Interviewer: A phenylalanine on a loop between two helices marks this site on our target, an H-NS histone family protein from Paracoccaceae.

The target sequence is: MTEIDLNDLSLAELKTLEKDVAKAIAYFEGRKKAEAIAALEERAKEFGFKLEELTRLAPTKKRPASEAKYVHPENPSVTWSGHGRKPQWINAGLAAGKSLEDFAI

The starting minibinder is: SNMEAEIRGILAGLLEIAQEMIKILLTFAPTPRAKRLFEKVKAYQAEPPSIAEIKALLLLVFAAFRDFKEQLKRENQ

The two are predicted to dock like this:
């Protein structure tokens, strides 16, 4: 194991080392993410699916993050901010023994 | 009906893919949302609810995974 004595490095050398380490970490993390996604693509093929087609099915419009906290369990386009009067589908779920966490996005 | 059973078979396969998507999210970008989605997928596999509920959960997972892929692309630029 090679030992590095950081006290022997100038400030400029320390800044260069910091940059190089950050770059190596980002490269390693990016490669691990790509490998995981590639393995998932192979798994999806076993079911006859392409990942890109699956993710394209999801709605692309952003909801304001501060306004939508809960989503209807059968209709992902129907949401509630958590403010104001509870929607009927929230009240129905609570009456059936569900909690708000069951509807959280 | 035969059609409902066929649809549920396809949805079961999609839930397995969704579970793997969430495992990736929990490994590389864990959030409370990802944890909730993971628990819901497991619950729906154990005791399947309506077809509409399964489809809604799948769309939420697919959106979360797409957001992750888009963030990964930005980080690589």
């Amino acid at each position: 194991m090679t030992e590095i004595d950081l006290n022997d490095l100038s400030l400029a050398e320390l800044k260069t080392l910091e940059k190089d380490v950050a770059k190596a970490i980002a490269y390693f993390e990016g490669r691990k993410k790509a490998e995981a996604i590639a393995a998932l693509e192979e798994r999806a093929k076993e079911f006859g699916f392409k990942l890109e087609e699956l993710t394209r099915l999801a709605p692309t419009k952003k909801r304001p993050a501060s306004e939508a906290k809960y989503v209807h369990p059968e209709n992902p386009s129907v949401t509630w901010s958590g403010h104001g009067r509870k929607p009927q589908w929230i009240n129905a779920g609570l009456a059936a023994g569900k909690s708000l966490e069951d509807f959280a996005i | 009906s035969n059609m409902e059973a066929e649809i549920r078979g396809i949805l079961a396969g999609l839930l397995e893919i969704a579970q793997e998507m969430i495992k990736i999210l929990l490994t590389f970008a864990p959030t409370p949302r990802a944890k909730r989605l993971f628990e819901k997928v497991k619950a729906y596999q154990a005791e399947p609810p309506s077809i509409a509920e399964i489809k809604a959960l799948l769309l939420l997972v697919f959106a979360a995974f797409r957001d992750f892929k888009e963030q990964l692309k930005r980080e690589n630029q």

What kind of evidence do we have?

Designer: Every structure and outcome here is computed, and none is measured.

Interviewer: What does E16R+F62L do?

Designer: Binder E16, in helix 1, forms a salt bridge with target R43 and touches F47. Binder F62, in helix 3, rests on target L54. Computed binding goes down sharply, and no reliable complex emerges. Charge repulsion or a smaller hydrophobic side chain could be responsible.

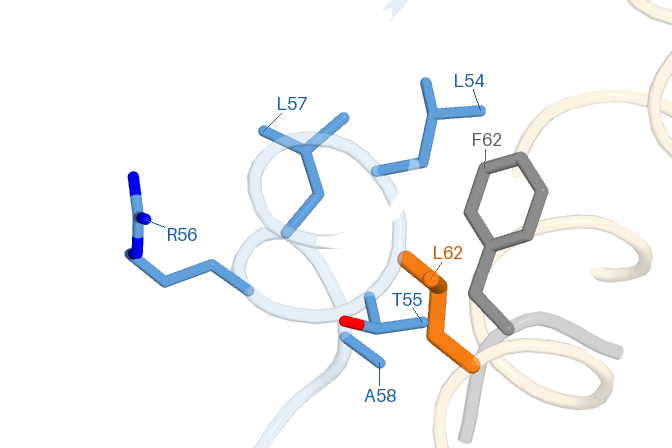
F62L overlaid on the earlier pose near target L54, with the old side chain gray, the new orange and target residues blue. Here and below, any dashes link polar atoms that lie close in one sampled model; the text follows the consensus of the predictions, so the two can differ.

Interviewer: And A63G+L72V, in helix 3?

Designer: Binder A63 grazes target A58, and L72 meets target K33. This design ranks better, so both edits stay. G63 still only grazes A58, while V72 reaches target I37 as well as K33. The branched valine may fit this helix more snugly, though neither edit is tested alone.

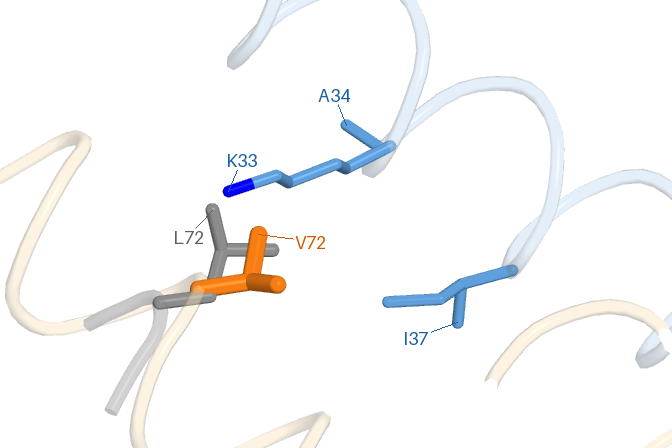
L72V beside target K33, A34 and I37.

Interviewer: How about R33H+F65D?

Designer: Binder R33, in helix 2, touches target I105, and F65, in helix 3, lies against target L40 and L51. The pair ranks far worse, with no dependable placement. Burying a charge among leucines is probably costly, but R33H may contribute.

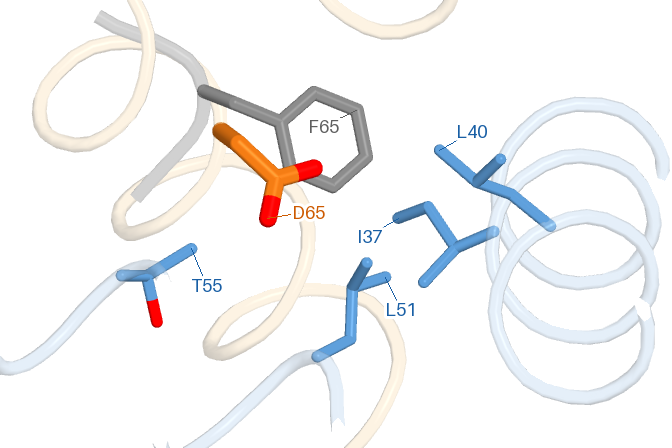
F65D overlaid on the earlier pose near target L40 and L51.

Interviewer: What happens with R66L+K69E?

Designer: In helix 3, binder R66 hydrogen-bonds to the target backbone at T55, A58 and P59. Binder K69 touches target I37 and forms salt bridges with target E41 and E52. Computed binding goes down. L66 merely touches T55, and E69 sits near the like-charged E41. Both the lost bonds and the repulsion plausibly hurt.

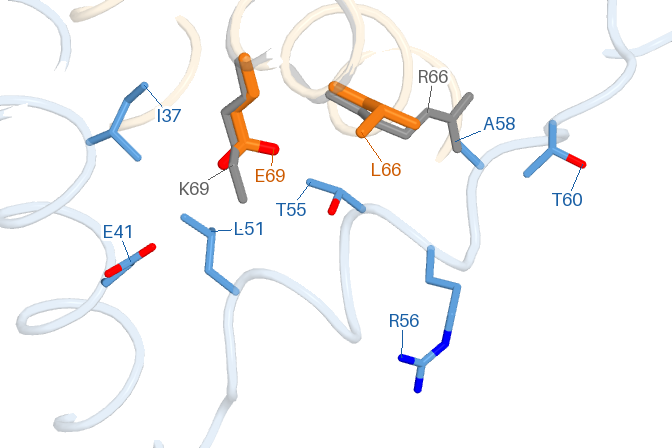
R66L+K69E near target I37, E41, T55 and A58.

Interviewer: And K55Q?

Designer: Binder K55, in helix 3, has no lasting target contact. The ranking hardly moves, and lysine stays. Glutamine finds no partner either, which may be why.

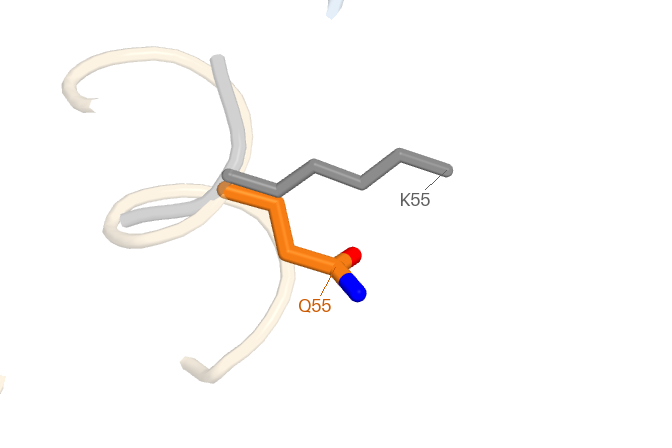
K55Q, with no target residue close enough to draw.

Interviewer: What about I10T, in helix 1?

Designer: Binder I10 just brushes target F49, the loop phenylalanine. Computed binding goes up, and the edit is kept. T10 settles against the ring, perhaps because a smaller branched side chain fits more easily. Elsewhere, binder E16 regains a salt bridge to target R43 while some hydrogen bonds disappear, so the cause is uncertain.

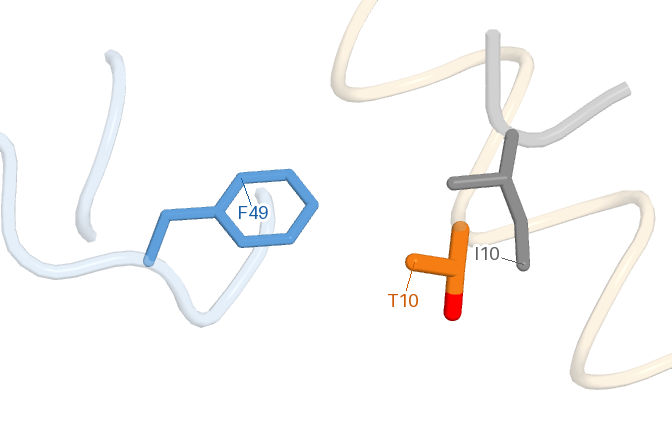
I10T beside target F49.

Interviewer: How does A52V+E53K fare?

Designer: Early in helix 3, binder A52 skims target E74, and binder E53 lies against that same like-charged residue. The design ranks better and becomes the best design so far. V52 nestles against target V71, P73, E74 and P76. K53 hydrogen-bonds to the backbone of target E101 and A104 and touches F103. Fuller packing, new bonds and relief from repulsion may all help.

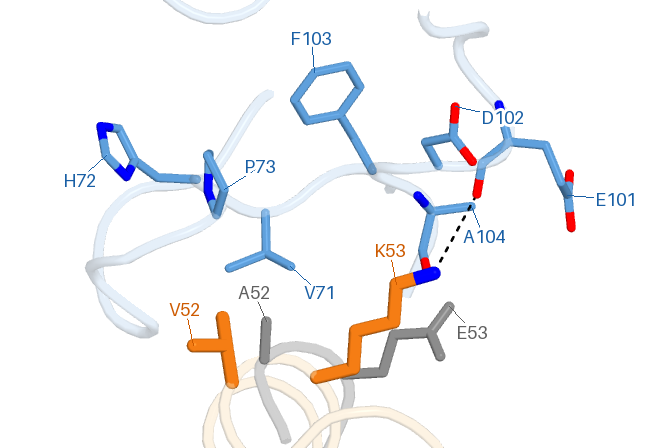
A52V+E53K near target V71, P73, E101 and A104, with the old binder overlaid on the new pose.

Interviewer: And V52E?

Designer: That replaces the valine lying against target V71, P73, E74 and P76. Computed binding goes down steeply. Glutamate keeps only P73 and E74, suggesting that a negative charge is poorly suited to a largely nonpolar patch with its own acid.

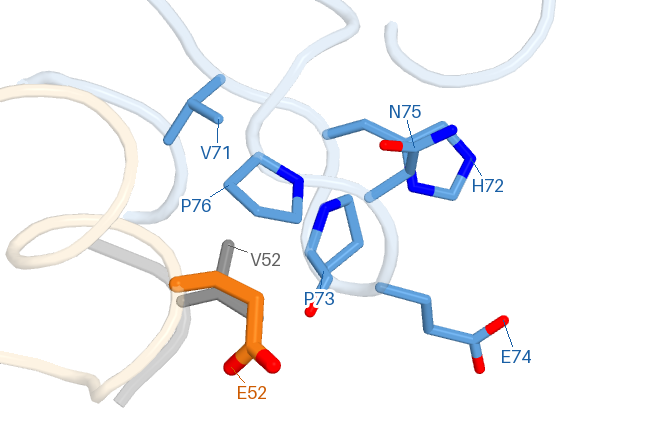
V52E beside target V71, P73, E74 and P76.

Interviewer: What comes of F28Q+R66Y?

Designer: Binder F28, in helix 1, covers target K32, K33 and A36, while R66 bonds to the target backbone at T55, A58 and P59. This one ranks far worse. Q28 retains only K33, and Y66 touches target T55 and T60 without those bonds. Either loss could account for the drop.

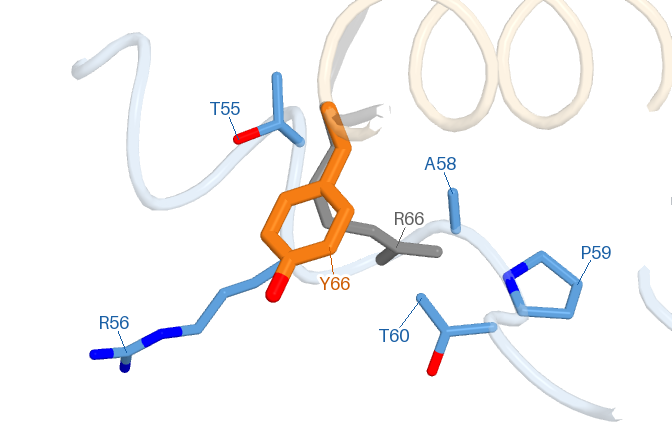
R66Y near target T55, A58, P59 and T60.

Interviewer: And G13P+K69L?

Designer: Binder G13, in helix 1, scarcely reaches target F49, and K69 now touches only target I37. Computed binding is essentially unchanged, so neither edit stays. P13 meets target F47 and L69 keeps I37, but some packing on target L40 and L51 is lost. Gains and losses may cancel.

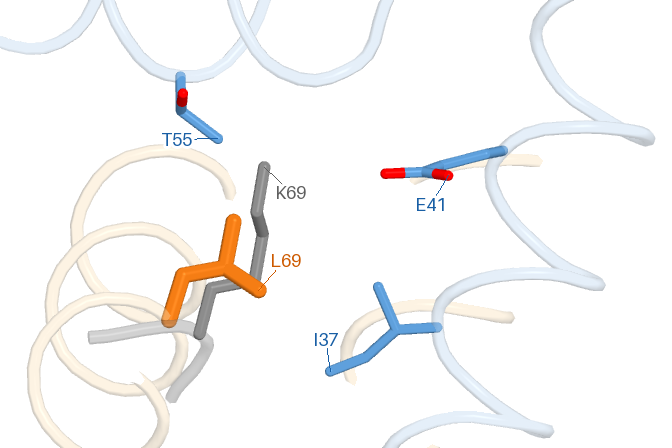
K69L near target I37, E41 and T55.

Interviewer: What does L60K+F65D do?

Designer: Binder L60, in helix 3, contacts target A65 and I105, and binder F65 rests on target L40 and L51. Computed binding goes far down, leaving no trustworthy pose. Both designs containing F65D fare this way, which casts suspicion on the aspartate without isolating it.

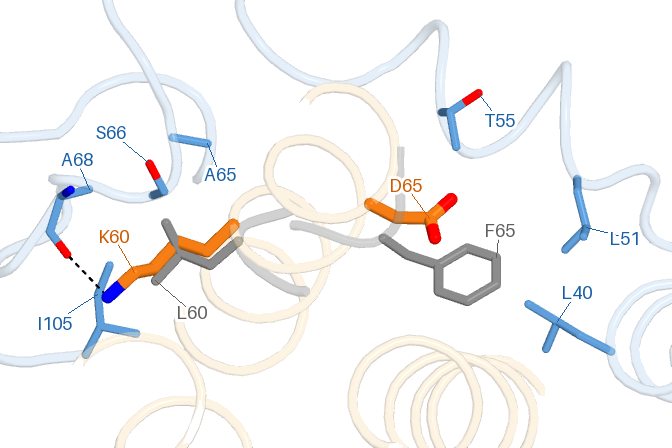
L60K+F65D near target L40, L51, A65 and I105.

Interviewer: How about K55Q on the best design so far?

Designer: Here binder K55 touches target P76. The design ranks about level and is not kept. Glutamine also touches P76, so that contact apparently needs no charge.

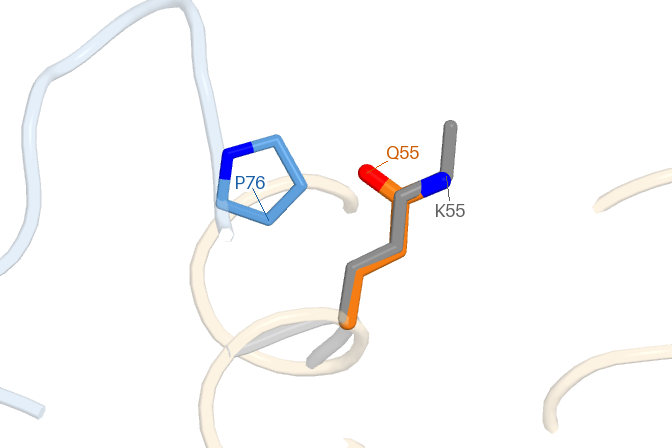
K55Q beside target P76.

Interviewer: And G13P alone?

Designer: Binder G13 has only its glancing contact with target F49. Computed binding holds steady, and glycine stays. Proline lies against both target F47 and F49, but its strain on a helix may offset that packing.

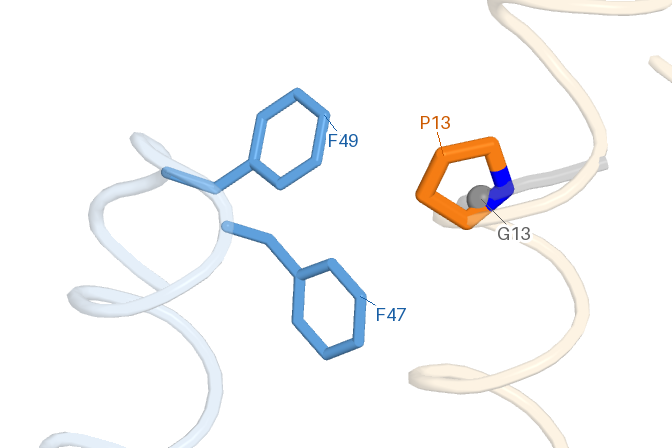
G13P beside target F47 and F49.

Interviewer: What about L57I+L60K?

Designer: In helix 3, binder L57 grazes target I105, while L60 contacts target A65 and I105. The result ranks worse. I57 now rests on I105, and K60 keeps I105 and bonds to the backbone of target A68, but loses A65. That bond may not repay putting a charge in a nonpolar spot, although L57I could share the blame.

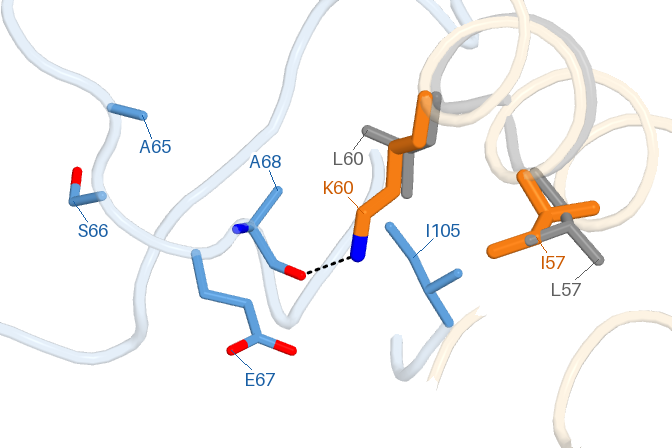
L57I+L60K near target A65, A68 and I105.

Interviewer: And R66H?

Designer: Binder R66 has its hydrogen bonds to target T55, A58 and P59. With histidine, computed binding goes down. Only packing against T55 remains. This lone edit suggests that arginine's reach and multiple donors matter here.

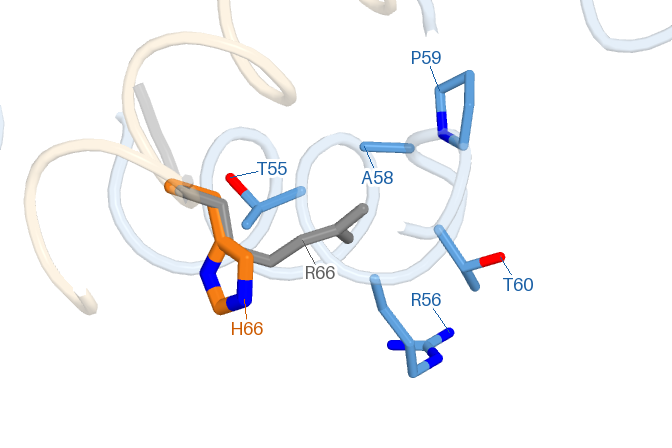
R66H near target T55, A58 and P59.

Interviewer: How does P32K+V52P fare?

Designer: Binder P32, in helix 2, makes no persistent target contact, while V52 sits against target V71, P73, E74 and P76. The design ranks far worse. The new lysine finds no partner, P52 hardly reaches E74, and binder L59 loses target P76 and S77. Lost packing around position 52 seems the likelier cause, though P32K could disturb the binder's fold.

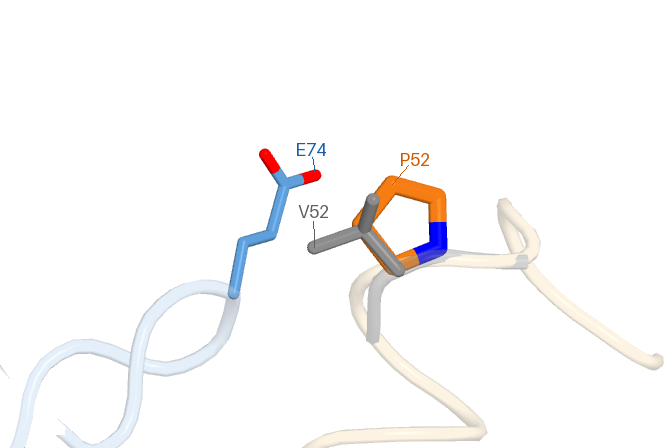
V52P near target E74, with the old binder overlaid on the new pose.

Interviewer: Which design is best overall?

Designer: The one carrying I10T+A52V+E53K+A63G+L72V. It ranks far better than the start, and its interface is predicted with confidence.

Its sequence is: SNMEAEIRGTLAGLLEIAQEMIKILLTFAPTPRAKRLFEKVKAYQAEPPSIVKIKALLLLVFGAFRDFKEQVKRENQ

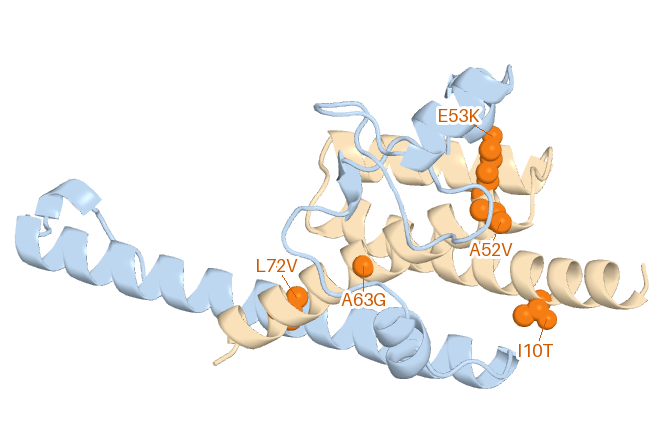
The final complex, with the target pale blue, the binder pale orange and side chains that differ from the start as orange spheres.

Interviewer: What does this target want from a binder?

Designer: The predictions favor a broad hydrophobic face. Binder L14, I17, M21, I24 and F28 line the target from K32 to L54, joined by binder F62, F65 and V72. They also favor valine at binder position 52 against target V71, P73 and P76, and probably leucine at 60 beside target I105.

Long, positive donors appear to suit the target's exposed backbone: arginine at binder 66 and, less certainly, lysine at 53. Threonine is preferred to isoleucine at binder 10, while 13 and 55 tolerate the substitutions tried.

The predictions argue against glutamate at binder 52 and against giving up arginine at 66. On the weaker evidence of paired edits, they also disfavor proline at 52, charges at 60 or 65, and removing the aromatic rings at 28 or 62.